Student: The target is phage tail assembly chaperone protein E (or 41 or 14) from Hyphomicrobiales: MKKQIVTLASPITINGKDVNEITLVREPIGRELGNFTPFDVAEGNIKALAYVLPKICSPHLPSTAIKDMSTGNIMAMTAGFNRFFDGLEPDGLVKTVETNPSQTTTSTTSPSQSDQKA

The starting design is a 68-residue minibinder: NFNSPADRTNRGFLEDFMRHLRDLGGDPTLEEALEGLKARAKNPMVAKWLRKIYARFIPFAKRKIAAQ

Computed backbone of the complex, before any changes:
């Protein structure tokens, strides 16, 4: 249900065919991260992307295709991965941390530096 | 002091973040990890959800440093 469509910054060639959209068909499960942390993938670490994205992208991209992407395409793929988590709030992950900081306690579902863009 | 369920969860995330910094080729101290969290929490190139998570860990990292 939760797929993410990535519009590439520049087309890539897959099997002789120019492609400018990659679909991330689901978020990866924890086993699919291997020894990488979620931060490695979310921050666009190329080794982590090349390990994880082939497991969830359509059309399929092998690790070498990910490693060969332009910086702009790597940033687009990373942004697509991050869109899986747009609604995720830290309080759901670390709910018993003392969250009584005075920053951004309004207009958002959880505190943050500057949550919603107007 | 650091034994509540929330503290264990926060420690796990901080350990993962420090491992992430090591994956980038560093050997971070806790102070360097705190600076990394601060920088990322305000970096517009970092996804909004992730900036919120990094900002969330700043107080815990400060507590860990103070307890050293």
């Amino acid at each position: 249900m939760k797929k993410q469509i990535v519009t590439l910054a520049s087309p890539i060639t897959i099997n002789g065919k120019d492609v400018n959209e990659i679909t991330l068909v689901r978020e990866p499960i924890g086993r699919e991260l291997g020894n990488f942390t979620p931060f490695d993938v979310a921050e666009g670490n190329i080794k982590a992307l090349a390990y994880v994205l082939p497991k969830i992208c359509s059309p399929h991209l092998p690790s070498t295709a990910i490693k060969d992407m332009s910086t702009g395409n790597i940033m687009a793929m990373t942004a697509g991965f991050n869109r899986f988590f747009d609604g995720l709030e830290p309080d759901g992950l670390v709910k018993t941390v003392e969250t009584n900081p005075s920053q951004t306690t309004t207009s958002t579902t959880s505190p943050s530096q500057s949550d919603q863009k107007a | 002091n650091f034994n509540s369920p929330a503290d264990r969860t926060n420690r796990g995330f901080l350990e993962d973040f420090m491992r992430h910094l090591r994956d980038l080729g560093g050997d971070p101290t806790l102070e360097e990890a705190l600076e990394g969290l601060k920088a990322r929490a305000k970096n517009p190139m970092v996804a909004k959800w992730l900036r919120k998570i990094y900002a969330r860990f700043i107080p815990f990292a400060k507590r860990k440093i103070a307890a050293q």

Where do they meet?

Tutor: Binder helices 1 and 3 converge on target F39, beside the target's acidic D40 and E43. Helix 3 also reaches the target stretch from N82 to D91. All structures and binding changes here are computed, not measured. Each variant mutates the binder and is compared with the parent sequence, the best so far.

Student: W49 hydrogen-bonds to target N82 and lies against target A42, F85 and L88. Does W49->F make a stronger partner?

Tutor: No, a far weaker one is predicted, with no reliable pose. Phenylalanine is smaller and lacks the indole NH, which may both matter.

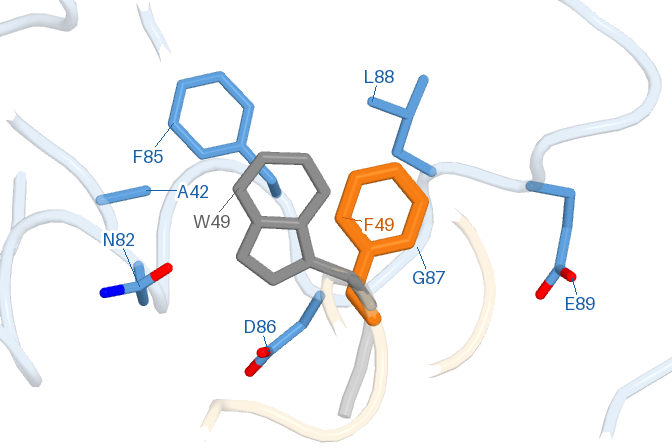
W49->F overlaid on the parent's pose near target N82 and F85, with the old side chain gray, the new orange and target residues blue. Here and below, any dashes link polar atoms that lie close in one sampled model; the text follows the consensus of the predictions, so the two can differ.

Student: Y54 touches target F39 and hydrogen-bonds to target E43. Imagine Y54->F: how does affinity compare?

Tutor: Predicted affinity is much lower, and the binder's placement is uncertain. Only the hydroxyl is removed, suggesting that its hydrogen bond matters.

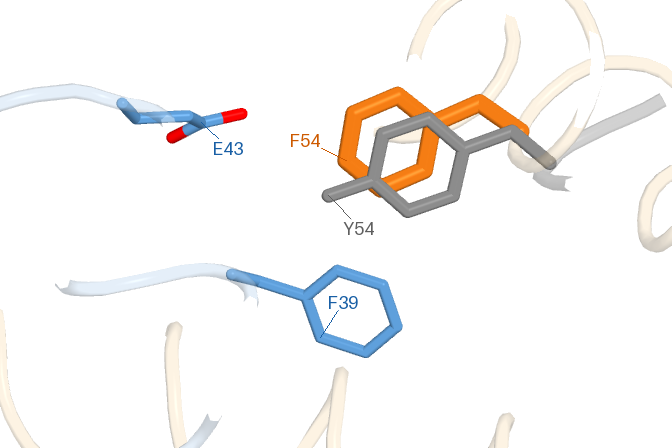
Y54->F beside target F39 and E43.

Student: D16 rests on target F39. Is binding preserved, improved or reduced after D16->P?

Tutor: Reduced, in the prediction. Proline touches target T37 and F39, but the binder shifts and its L50 leaves target A42. Proline probably distorts helix 1.

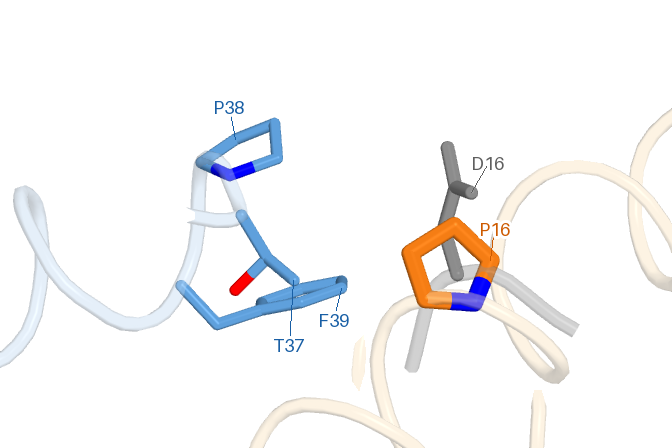
D16->P near target T37, P38 and F39.

Student: F17 also contacts target F39. Would F17->W mature affinity?

Tutor: No, computed affinity erodes sharply, leaving no dependable pose. The larger ring may not fit.

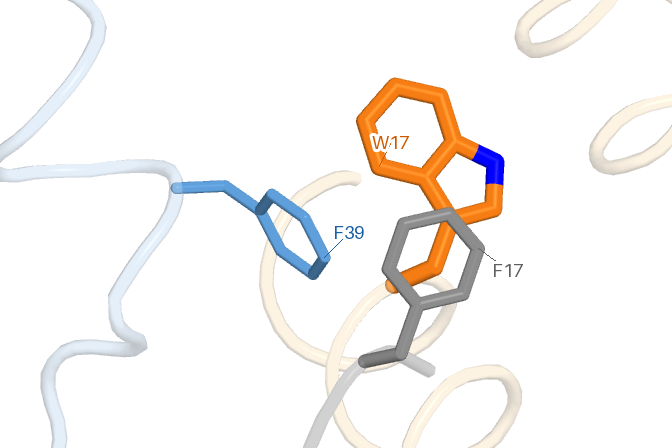
F17->W beside target F39.

Student: R40, in helix 2, forms a salt bridge with target E43. What would you expect from R40->H?

Tutor: Expect much weaker binding. Histidine hydrogen-bonds to that glutamate but is mostly neutral, so lost charge pairing is a likely cause. Binder R56 also loses its bridge to target D91.

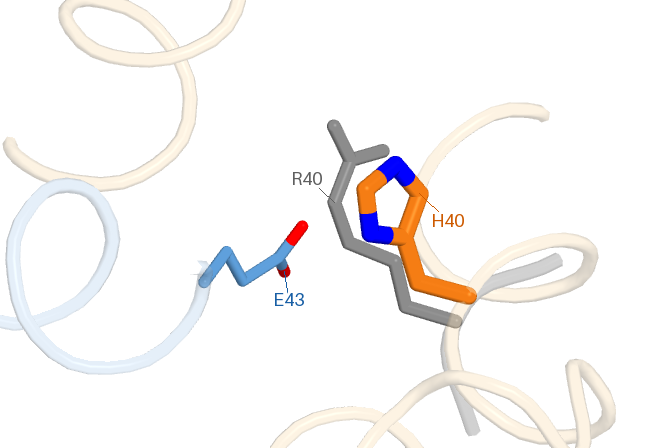
R40->H beside target E43.

Student: L50 sits against target F39 and A42. Does L50->V give a stronger partner?

Tutor: No, a far weaker one is predicted, without a trustworthy pose. Valine may be too short, and it suits helices less well.

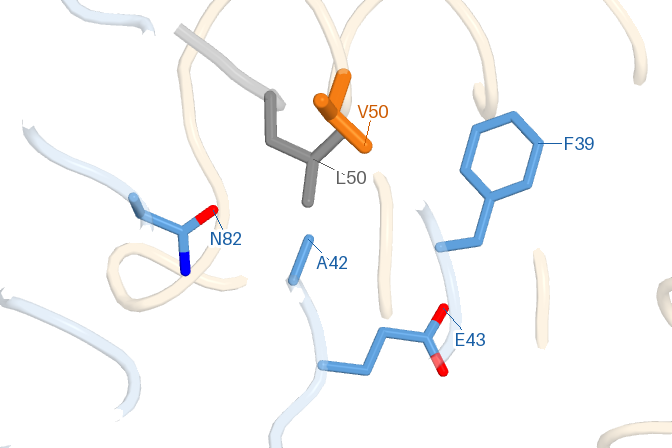
L50->V near target F39 and A42.

Student: R19 touches target T37 and hydrogen-bonds to the backbone of target N35. How would affinity compare with R19->H?

Tutor: Modelled affinity is comparable, so the parent sequence stays. Histidine keeps only the T37 contact, suggesting that the hydrogen bond is dispensable.

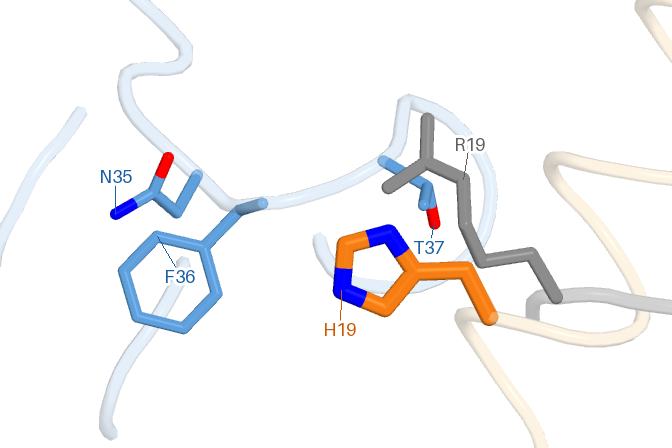
R19->H near target N35, F36 and T37.

Student: Loop residue V46 has no steady target contact, while L50 meets target F39 and A42. Is binding preserved after V46->A/L50->M?

Tutor: It is predicted to fall greatly, and no clear pose emerges. Losing leucine's fit is plausible, but either mutation could be responsible.

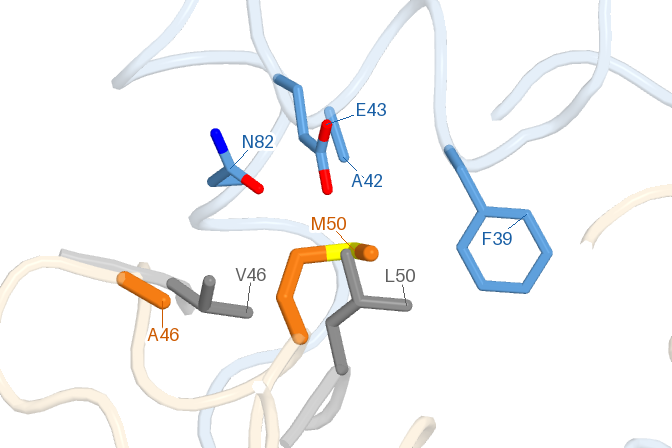
V46->A/L50->M near target F39, A42, E43 and N82.

Student: N10, in helix 1, only grazes target V94 and V97. Is N10->V affinity-maturing?

Tutor: No, it erodes predicted affinity. The pose shifts and valine just brushes target V94, but the contacts don't explain the loss.

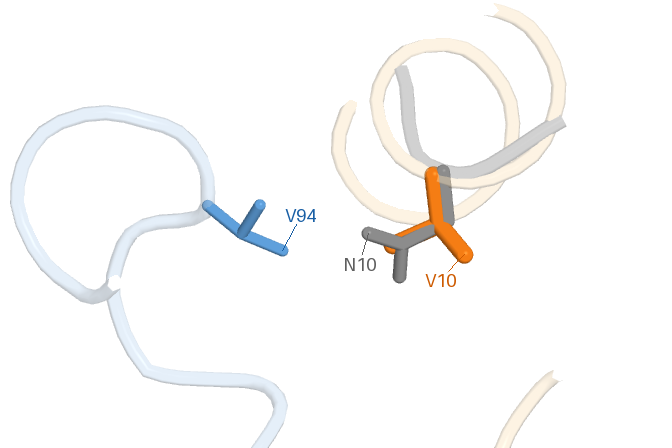
N10->V near target V94, with the parent overlaid on the new pose.

Student: D23, in helix 1, lies against target D40, also negative. What should I expect from D23->N?

Tutor: Expect stronger binding. Asparagine keeps the contact and adds a hydrogen bond to it, probably relieving repulsion too. This variant becomes the parent sequence.

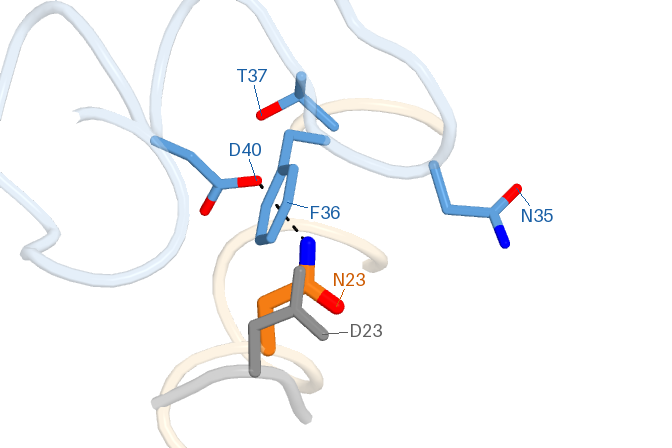
D23->N near target N35, T37 and D40.

Student: R8 has no stable contact, and I53 leans on target P90. Does R8->H/I53->Y make a stronger partner?

Tutor: No, an equivalent one is predicted, and neither mutation is kept. H8 stays unengaged, while Y53 also reaches target L88, so added contact need not mean a gain.

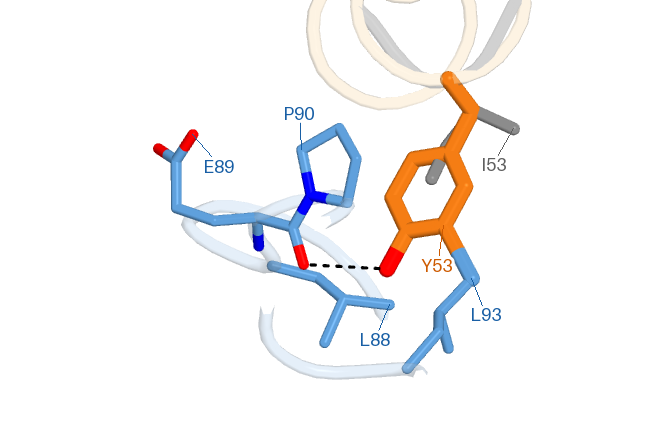
I53->Y near target L88 and P90, with the parent overlaid on the new pose.

Student: Imagine R19->D, replacing the arginine that meets target N35 and T37. How does affinity compare?

Tutor: Computed affinity is lower. Aspartate hardly reaches target T37. Since histidine is tolerated, lost packing or negative charge near an acidic surface may be responsible.

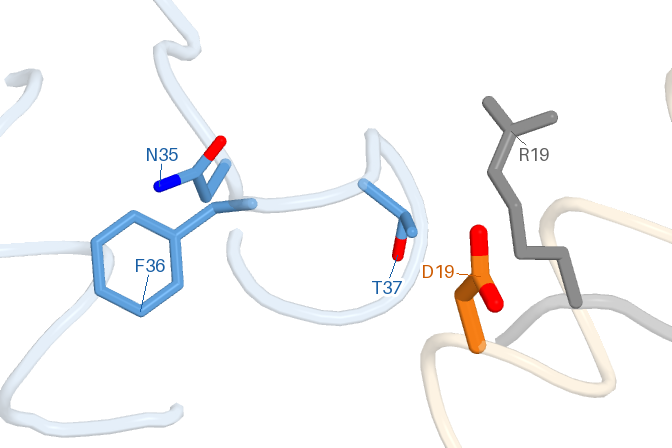
R19->D near target N35, F36 and T37.

Student: T9 skims target L93, and W49 engages target N82, F85 and L88. What happens to binding after T9->R/W49->F?

Tutor: It is greatly reduced in the prediction, with no settled pose. W49->F behaves similarly alone, so it probably suffices to explain this.

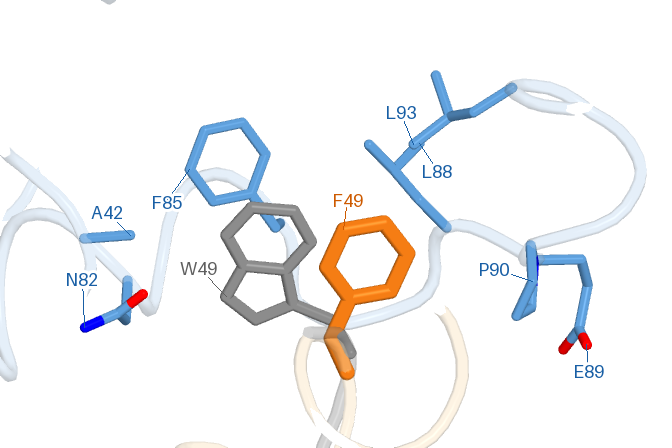
W49->F near target N82, F85 and L88.

Student: Would W49->I/R56->K mature affinity? It replaces that same tryptophan, plus the arginine touching target P90 and pairing with target D91.

Tutor: No, predicted affinity erodes. I49 contacts target R83 and F85 without bonding to target N82. K56 keeps only target P90, and binder K52 loses its salt bridge to target E89. These lost polar contacts may contribute, though the mutations' effects can't be separated.

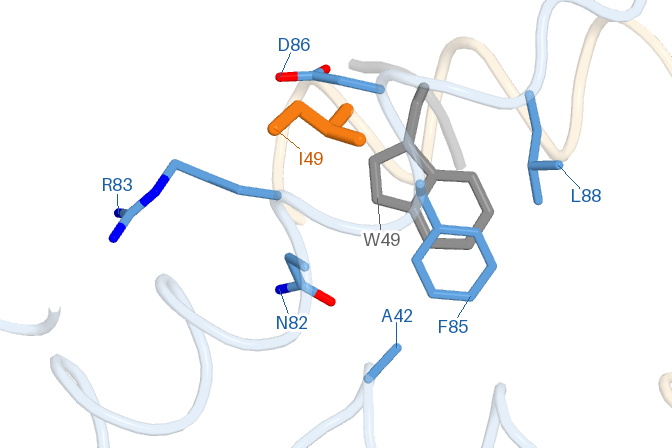
W49->I near target N82, R83 and F85.

Student: What would you expect from V46->L, at the loop position lacking steady contact?

Tutor: Expect stronger binding. Leucine reaches target E43, and binder H20 gains a hydrogen bond to that glutamate. The longer side chain probably fills space at the edge. It joins D23->N in the parent sequence.

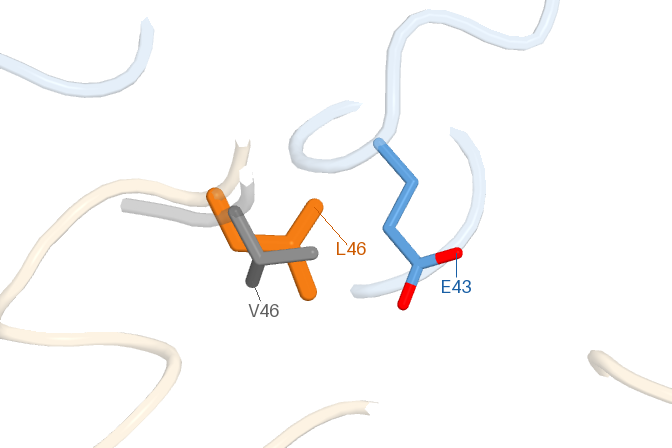
V46->L beside target E43.

Student: H20 touches target F39 and hydrogen-bonds to target D40 and E43, while loop residue A47 meets target N82. Does H20->N/A47->G give a stronger partner?

Tutor: No, a far weaker one is predicted, with no reliable placement. Asparagine may not span both carboxylates, or glycine may loosen the loop.

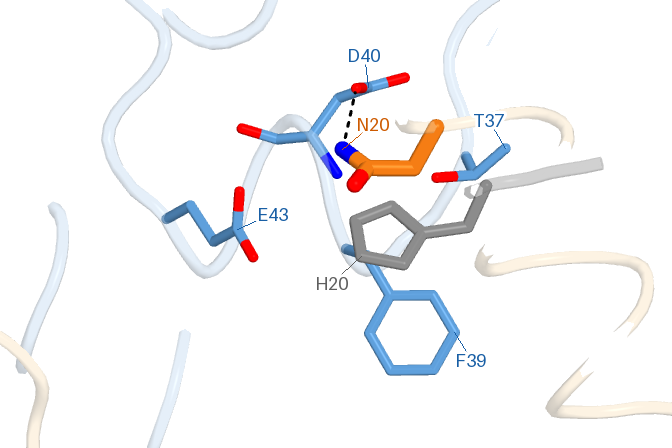
H20->N near target F39, D40 and E43.

Student: N10 brushes target V94, and A47 contacts target N82. How would N10->Y/A47->K compare?

Tutor: Modelled affinity is lower. Y10 has no steady contact, while K47 touches target A79 and N82. The contacts offer no clear reason.

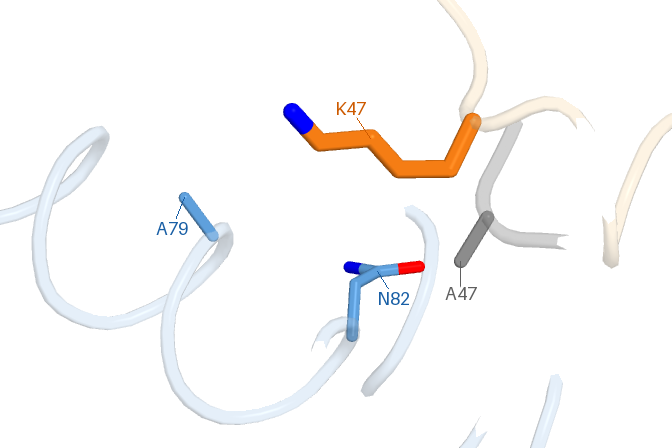
A47->K near target A79 and N82.

Student: F13 grazes target F39, while R56 touches target P90 and bridges to target D91. Is binding preserved, improved or reduced after F13->M/R56->H?

Tutor: Improved, by prediction. M13 settles against target F39, and H56 keeps target P90 but loses the bridge. Flexible methionine may fit better, though neither mutation can be credited alone. Both enter the parent sequence.

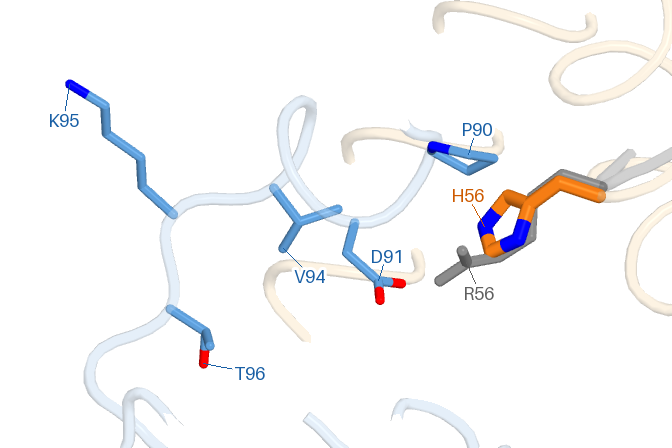
R56->H near target P90 and D91.

Student: Loop residue S4 has no steady contact, while Y54 lies against target F39 and E43, hydrogen-bonding to the latter. Is S4->F/Y54->W affinity-maturing?

Tutor: No, predicted affinity erodes sharply. F4 reaches target P38. W54 keeps target F39 and the hydrogen bond but no longer lies against target E43. Shape may matter alongside that bond, although S4->F could also contribute.

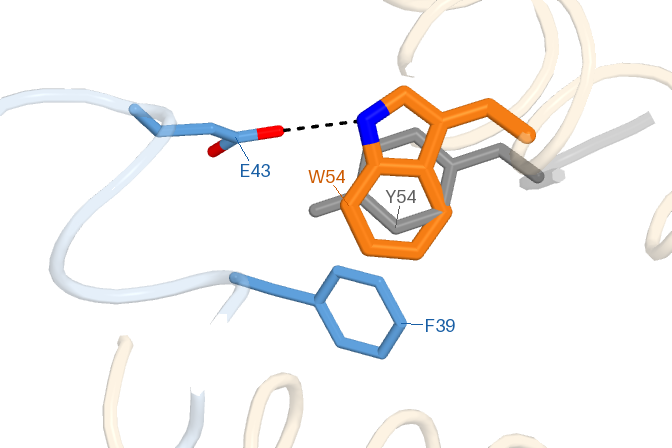
Y54->W beside target F39 and E43.

Student: Which design is best overall?

Tutor: The one carrying F13->M/D23->N/V46->L/R56->H, which has a confidently modelled interface and is predicted to bind far better than the start: NFNSPADRTNRGMLEDFMRHLRNLGGDPTLEEALEGLKARAKNPMLAKWLRKIYAHFIPFAKRKIAAQ

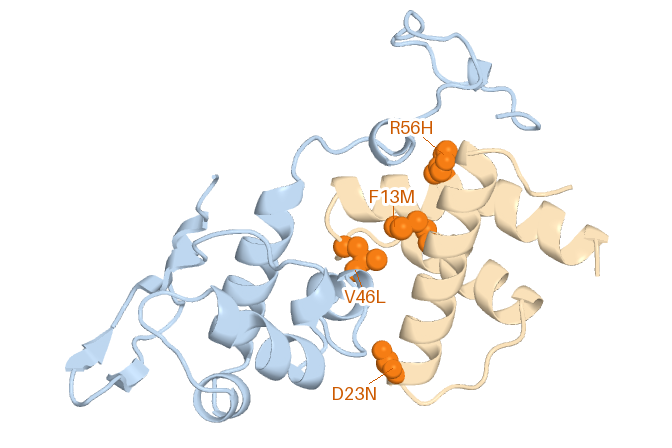
The final complex, with the target pale blue, the binder pale orange and side chains that differ from the start as orange spheres.

Student: What does this target want from a binder?

Tutor: The predictions favor a close hydrophobic fit around target F39, from binder F17, L50 and Y54, with M13 favored together with H56. They also favor tryptophan at binder position 49, bonding to target N82 while covering target F85 and L88.

Around target D40 and E43, they favor hydrogen-bond donors and positive charge, supplied by binder H20, N23, Y54 and R40, with L46 adding packing. They argue against acidic side chains at binder positions 19 and 23, proline within helix 1, and even conservative-looking swaps at the core that change a side chain's size or remove its hydroxyl or charge.